Target, a polyketide cyclase/dehydrase from Bacteroidota: MKVINPNAPVKCSKSITINTDSKTVWAILTNINHRANWQKEISQPKLHGELKPETTFDWKISGAKIYSTLHTVKPNSQFGWIGKTFGMFAIHNWTLTEVDGKTTIQVEESMSGLLASLFKKNFNKSLEKGMQQWLYLLKQECEK

Starting minibinder, 75 residues: NSYAFLNFLIQNIFDTFGITEPANKAIVRAGFRALMGEFMPKYDPGVSEETDREFDASLRRTVAEIKRQVAERAQ

Predicted complex (target, then binder):
Amino acid sequence: MKVINPNAPVKCSKSITINTDSKTVWAILTNINHRANWQKEISQPKLHGELKPETTFDWKISGAKIYSTLHTVKPNSQFGWIGKTFGMFAIHNWTLTEVDGKTTIQVEESMSGLLASLFKKNFNKSLEKGMQQWLYLLKQECEK
Amino acid sequence: NSYAFLNFLIQNIFDTFGITEPANKAIVRAGFRALMGEFMPKYDPGVSEETDREFDASLRRTVAEIKRQVAERAQ
Repeated sequence: MKVINPNAPVKCSKSITINTDSKTVWAILTNINHRANWQKEISQPKLHGELKPETTFDWKISGAKIYSTLHTVKPNSQFGWIGKTFGMFAIHNWTLTEVDGKTTIQVEESMSGLLASLFKKNFNKSLEKGMQQWLYLLKQECEK
Repeated sequence: NSYAFLNFLIQNIFDTFGITEPANKAIVRAGFRALMGEFMPKYDPGVSEETDREFDASLRRTVAEIKRQVAERAQ
């Protein structure tokens, strides 16, 4: 799996335990074309091919279009991509671990680029809050 | 809403630089509206190293001009 940038000005890592199997979590997490069902700030999601490494996708978050490429697709276990917009480069990694019918999902992200460097304090604060909310919404969607 | 990212960014700039006076807020808003207005359409068809370099250069000029105008008002 591609490693987040340890020297990036903006970084966050969080986890949550979801009360269902990893196959269910995987199906919801990786359904890029319907991601707006649980991550409401996303609009116009589009996967350009099969769910595999090197396949691209794009979507809009808060009006900004982000261009992404999958780097890791290991079913029920690891899902990762890179994202680009406005001179920023993001690495986004998800890891699923199933124990006793429950899934612990860990997400980590790094963001680099001039915009991230200039406003790193507020971008880190916003990423912290946003990632916590994304995990909560994913849990709610998975446990319906 | 296509301007939600711009509004988020502008508010974070106010908080980061401690900008509270309405005239200084207007300077920040004008600068970043111009920057994002130019570059939002350039990123719509895709990303490129050239557009990223142009954005970074324009971002540096925008921040420098905002700082200059705010400093002049403080004199």

The site combined a hydrophobic helical patch on the target (L114, L115, L118, F119, F123) with the loops and strands around S62, Y67 and F86. All structures and binding effects here came from computation, not measurement. Each mutant was built on, and compared with, the best design so far, which I call the template.

D56F was predicted to make the binder far weaker than the starting template. D56, in binder helix 3, had rested against target L114. Phenylalanine looked a natural partner for leucine, but the mutant could not be placed reliably, so the contacts offered no explanation.

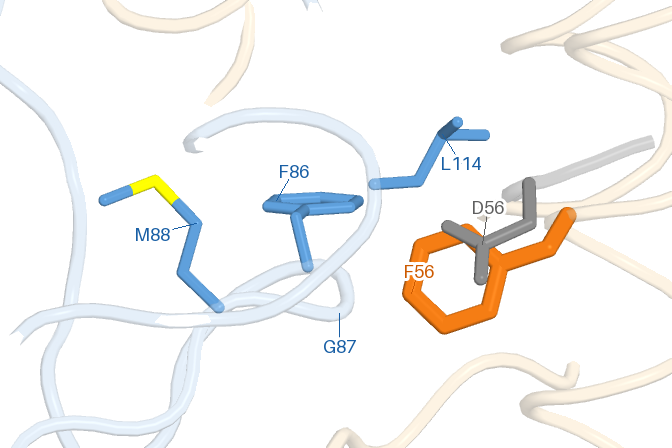
D56F near target F86, G87, M88 and L114, with the old side chain gray, the new one orange and target residues blue. The close-ups each come from a single predicted structure, whose polar contacts are dashed; the text follows the consensus of the predictions, so the two can differ.

The A4L+N12Y mutant bound far less strongly in the prediction. In binder helix 1, A4 had touched target S62 and N12 had touched target N122. No dependable pose remained; either larger side chain may have crowded its polar partner.

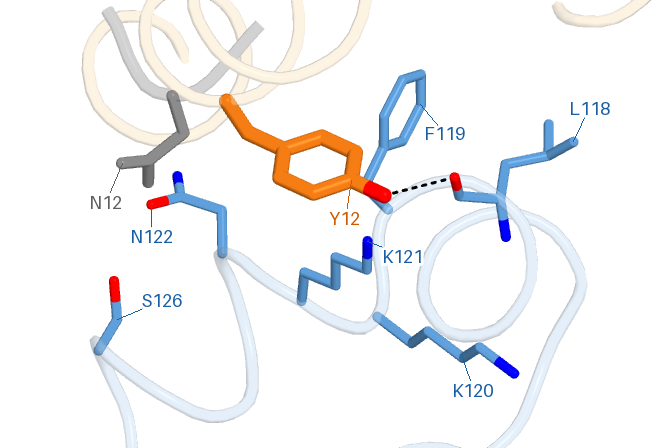
N12Y beside target F119, N122 and S126.

With Y43I, predicted binding worsened. Y43, in binder helix 2, had lain against target T85 and F86 and hydrogen-bonded to the G87 backbone. Isoleucine touched target K65, Y67 and F86 and kept the backbone hydrogen bond to Y67, but lost the one to G87. Nonpolar contact apparently could not replace the tyrosine's ring and hydroxyl.

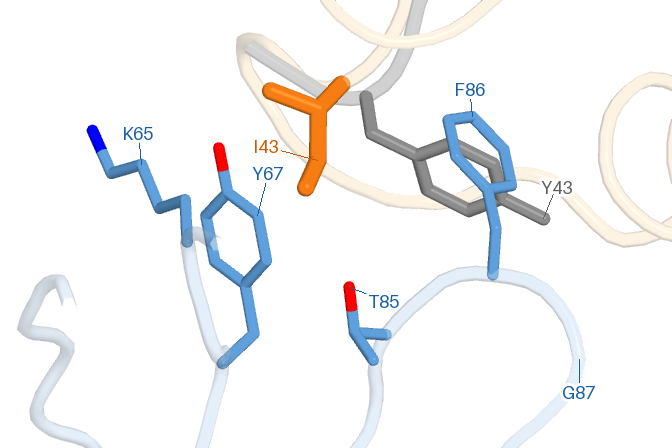
Y43I among target K65, Y67, T85, F86 and G87.

F17Y+Y43G was expected to leave the binder much less potent. Binder position 17 only grazed target F119 with either ring, while glycine lost all of Y43's steady contacts. That made Y43G the likelier cause, though it was not tested alone.

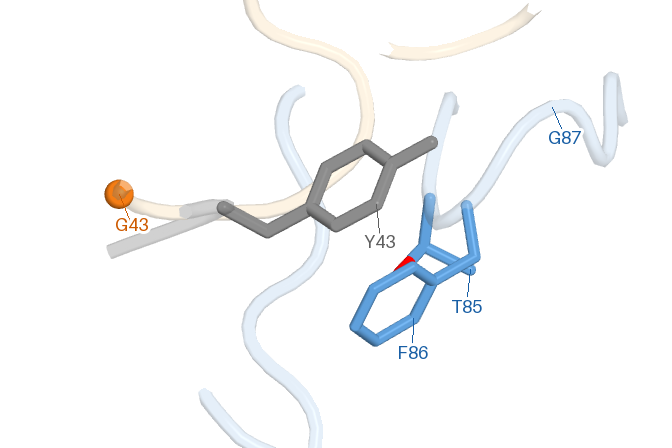
Y43G beside target T85, F86 and G87.

For Y43F+F55L, modelled binding was far weaker than the template's. The pair removed the hydroxyl of binder Y43 and shrank binder F55, which had spanned target F86 and L115. No trustworthy pose emerged, and either loss could have been responsible.

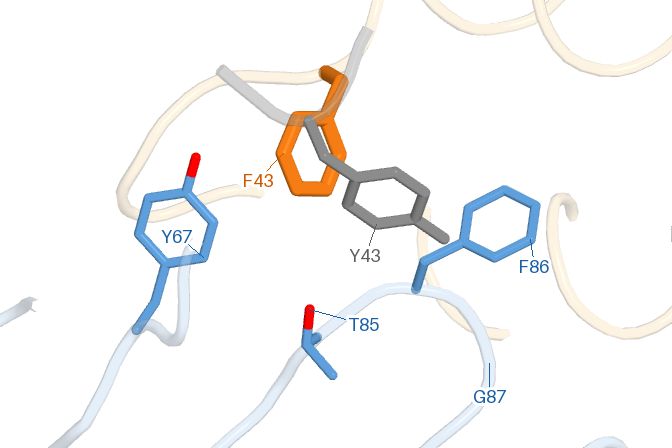
Y43F with target Y67, T85, F86 and G87.

With F5T+L59I, computed binding fell sharply. Binder F5 had nestled against target S62, A64 and F86, and binder L59 against target L114, L115 and L118. The mutant's placement was uncertain; both replacements were beta-branched and may have fitted these helical positions poorly.

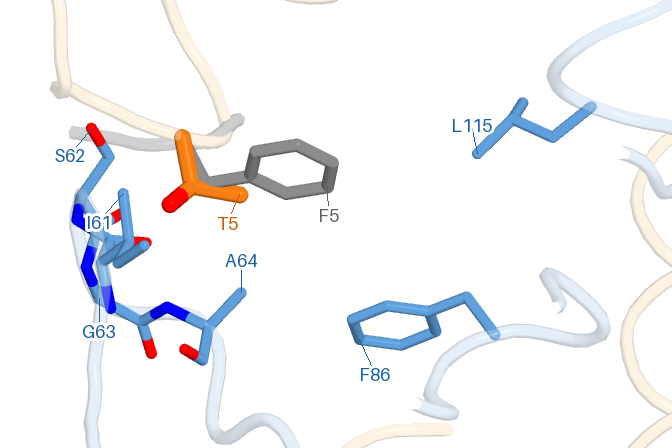
F5T, laid onto the earlier design's pose, near target S62, A64 and F86.

F17L+L59W was predicted to weaken the binder greatly. Binder F17 had only brushed target F119, whereas binder L59 sat among the target's leucines, where tryptophan may have been too bulky. Without a reliable pose or separate mutants, that remained a guess.

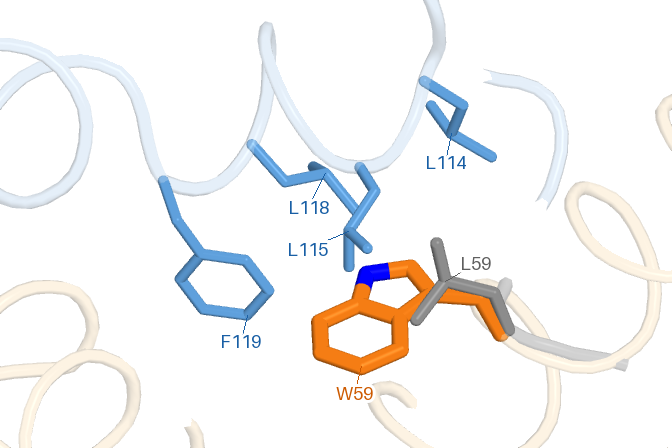
L59W, laid onto the earlier design's pose, against target L114, L115, L118 and F119.

The M40W mutant bound more strongly in the prediction and became the template. In binder helix 2, methionine had reached only target F86. Tryptophan kept that contact and added target G63 and A64, so its broad ring probably helped by bridging the two loops.

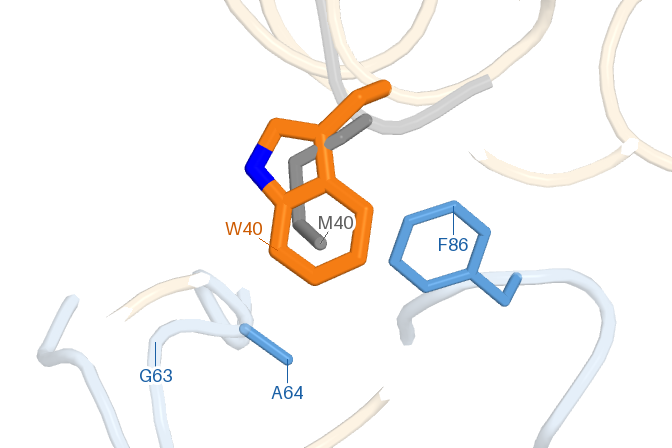
M40W beside target G63, A64 and F86.

With F55I+V63I, predicted binding worsened greatly. In binder helix 3, F55 had contacted target F86 and L115, while V63 hardly reached target L118. The mutant found no convincing pose. Losing the ring seemed the larger change, but the pair did not isolate it.

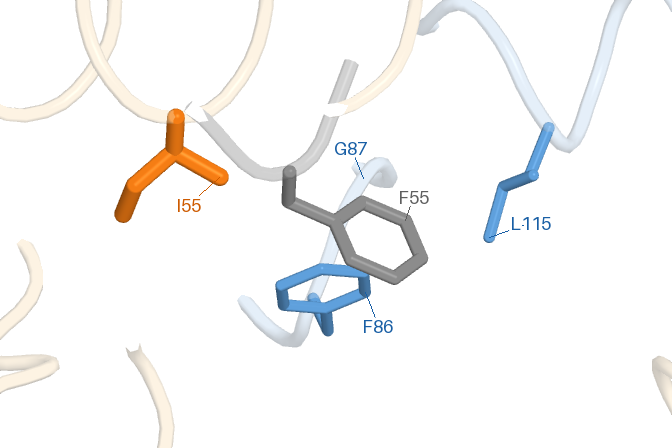
F55I near target F86, G87 and L115.

F5L was expected to make the binder far less potent. Binder F5 had combined contacts to target S62, A64 and F86 with a backbone hydrogen bond to S62. Leucine was also hydrophobic, yet left the pose uncertain, suggesting that the ring's size and flat shape mattered.

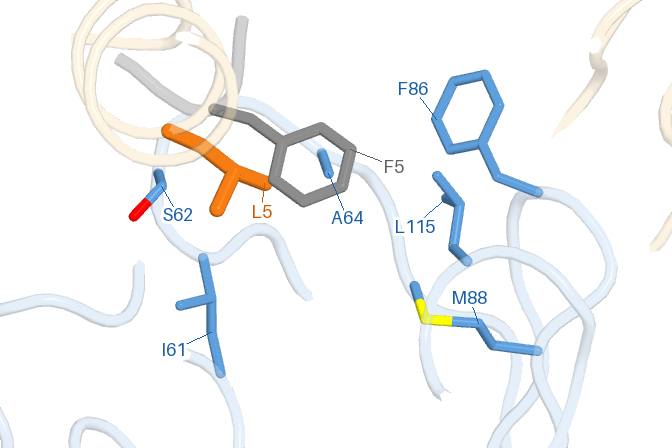
F5L, laid onto the earlier design's pose, near target S62, A64 and F86.

For D15T+M36Y, computed binding was far weaker. Threonine kept binder D15's hydrogen bond to target N122, but tyrosine lost binder M36's contact with target F86. Binder A4 and F5 also came away from target S62. The larger, more polar tyrosine may have fitted badly, although D15T could have contributed.

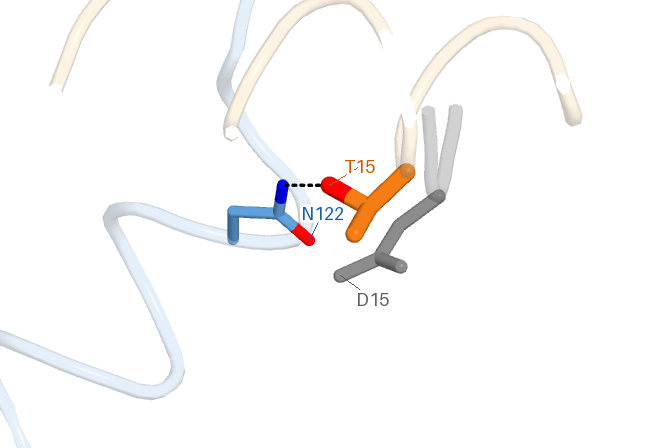
D15T beside target N122.

With I13A, predicted binding improved, and the mutation joined M40W in the template. Alanine in binder helix 1 still touched target F119, as isoleucine had, and binder T16 now reached that ring too. The smaller side chain probably let the helix settle closer.

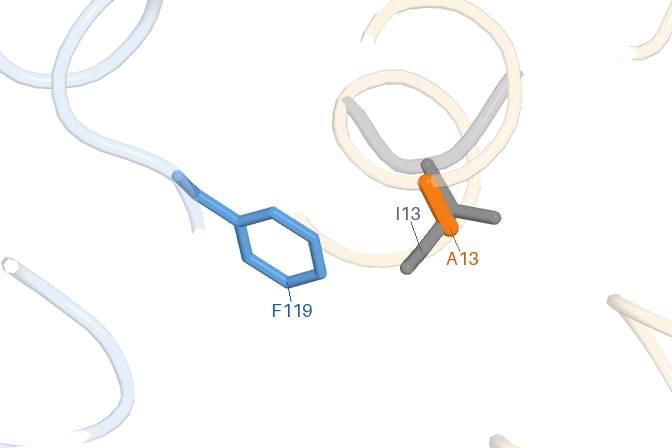
I13A beside target F119.

L9P was predicted to leave the binder far weaker. Binder L9 had sat against target L115, F119 and F123, and proline held none of them. The pose shifted, and binder A4 and F5 lost target S62. Proline lacks the backbone NH that a helix relies on, so it probably distorted helix 1 as well as removing a hydrophobic anchor.

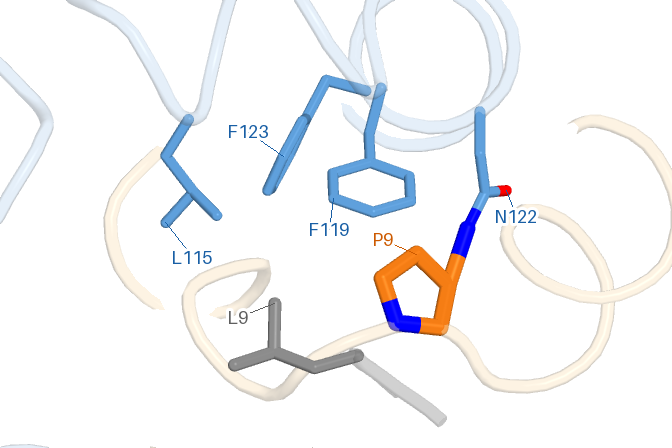
L9P near target L115, F119, N122 and F123.

The N1I+V47E mutant bound much less strongly in the model. Both binder loop positions disengaged: N1 had made a backbone hydrogen bond with target G63, and V47 had leaned on target Y67 and K84. Glutamate formed no salt bridge with that lysine, and binder helix 1 lost contacts too. Neither mutation could be blamed alone.

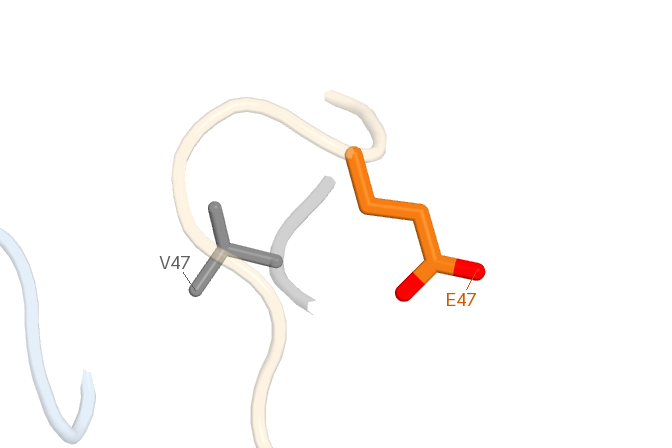
V47E, with the old binder laid onto the new pose and no target residue close enough to draw.

With Y43R, computed binding dropped steeply. Arginine still touched target F86 but lost the tyrosine's hydrogen bonds to target Y67 and G87. A flexible, charged chain apparently could not reproduce the geometry of a rigid ring tipped with a hydroxyl.

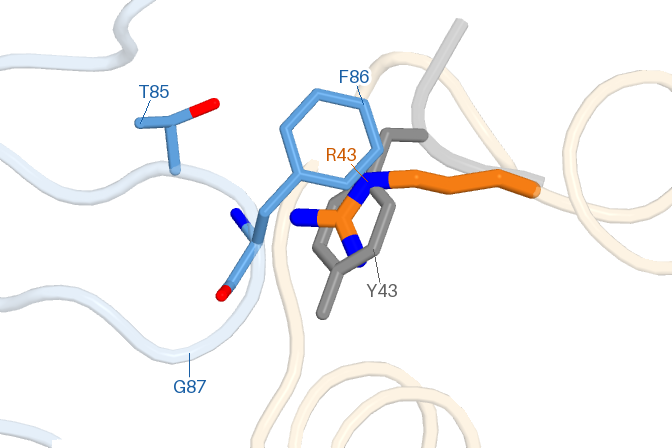
Y43R beside target T85, F86 and G87.

N12V was expected to leave the binder about equally potent, and was not kept. Binder N12 had touched target F119, N122 and F123 in this template, and valine retained F119 and N122. The amide therefore seemed dispensable.

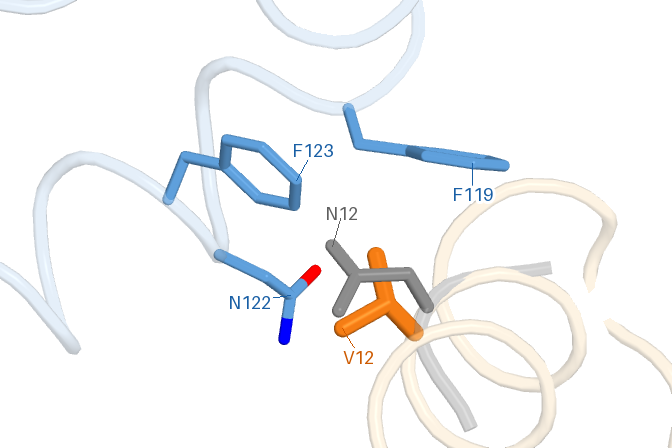
N12V near target F119, N122 and F123.

For N12A+P45A, predicted binding was stronger, and both mutations entered the template. Binder A12 kept target F119 and N122, while binder position 45 still only skimmed target Y67. Elsewhere, binder F5 gained target F123, binder F8 gained target N122, and binder W40 hydrogen-bonded to the target G63 backbone, though binder V47 lost target K84. Alanine suits helices and may have helped seat these aromatic residues, but neither mutation could be credited alone.

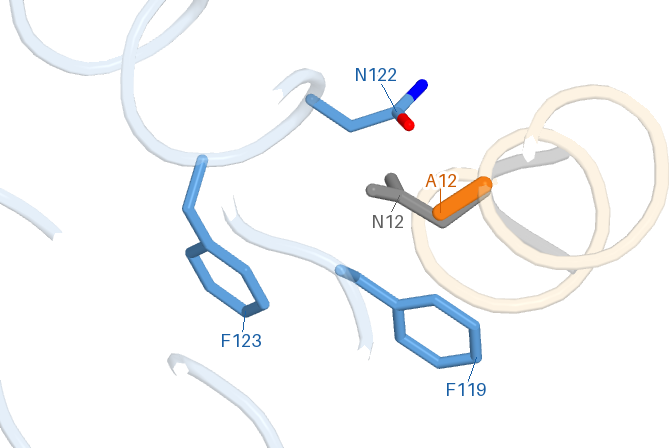
N12A near target F119, N122 and F123.

With V47I, modelled binding held about level, and the template stayed unchanged. Valine in the binder loop had touched target Y67, and isoleucine also reached target K84. That extra contact apparently counted for little.

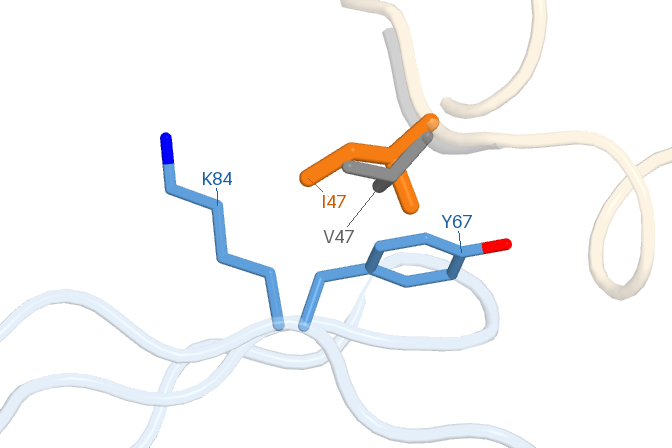
V47I beside target Y67 and K84.

F55K was predicted to make the binder less potent. Lysine kept the phenylalanine's contact with target F86 but lost L115, and binder W40 lost its hydrogen bond to target G63. Its hydrocarbon stem probably replaced only part of the ring, with a charge ill suited to this nonpolar patch.

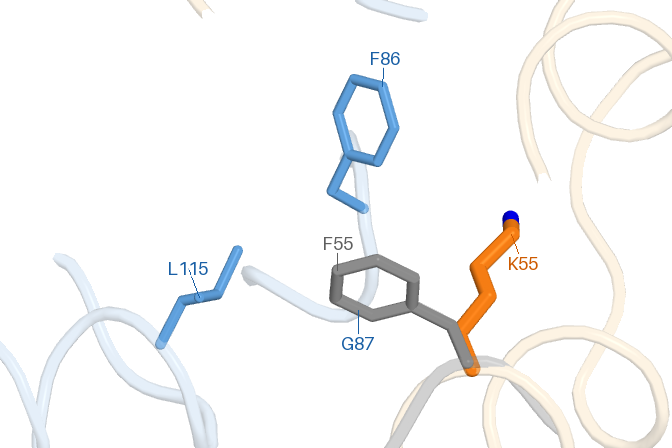
F55K near target F86, G87 and L115.

The best design overall carried N12A+I13A+M40W+P45A and was predicted to bind far better than the start, with a confidently modelled interface: NSYAFLNFLIQAAFDTFGITEPANKAIVRAGFRALMGEFWPKYDAGVSEETDREFDASLRRTVAEIKRQVAERAQ

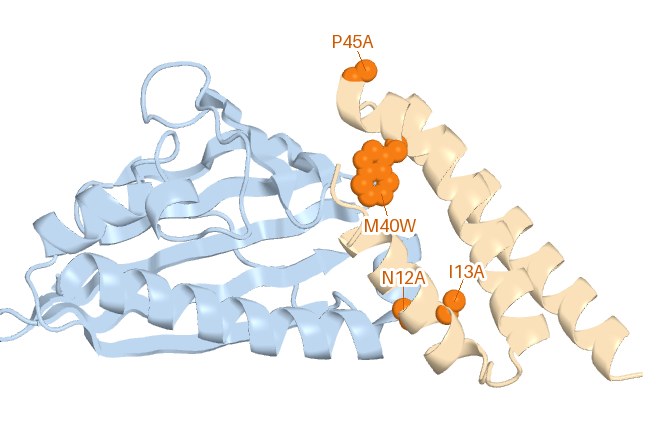
The whole final complex, with the target pale blue, the binder pale orange and side chains that differ from the start as orange spheres.

The predictions favored a binder that covered target F86 and the helical patch with closely fitting hydrophobic side chains. On the binder, that meant phenylalanine at 5 and 55, leucine at 9, tryptophan at 40 to reach target G63, and tyrosine at 43 to contact target F86 while hydrogen-bonding to G87. Binder M36 and L59 also seemed worth keeping, though they were changed only in pairs, and either valine or isoleucine served at 47.

Facing target F119, the predictions favored small binder residues: alanine at 13, and alanine at 12 when paired with P45A. They disfavored proline at binder position 9, phenylalanine at 56, and replacing the rings at 5, 43 or 55 with aliphatic or charged side chains. Pairs that put large aromatics at 12, 36 or 59, or glutamate at 47, were also predicted to bind far less well.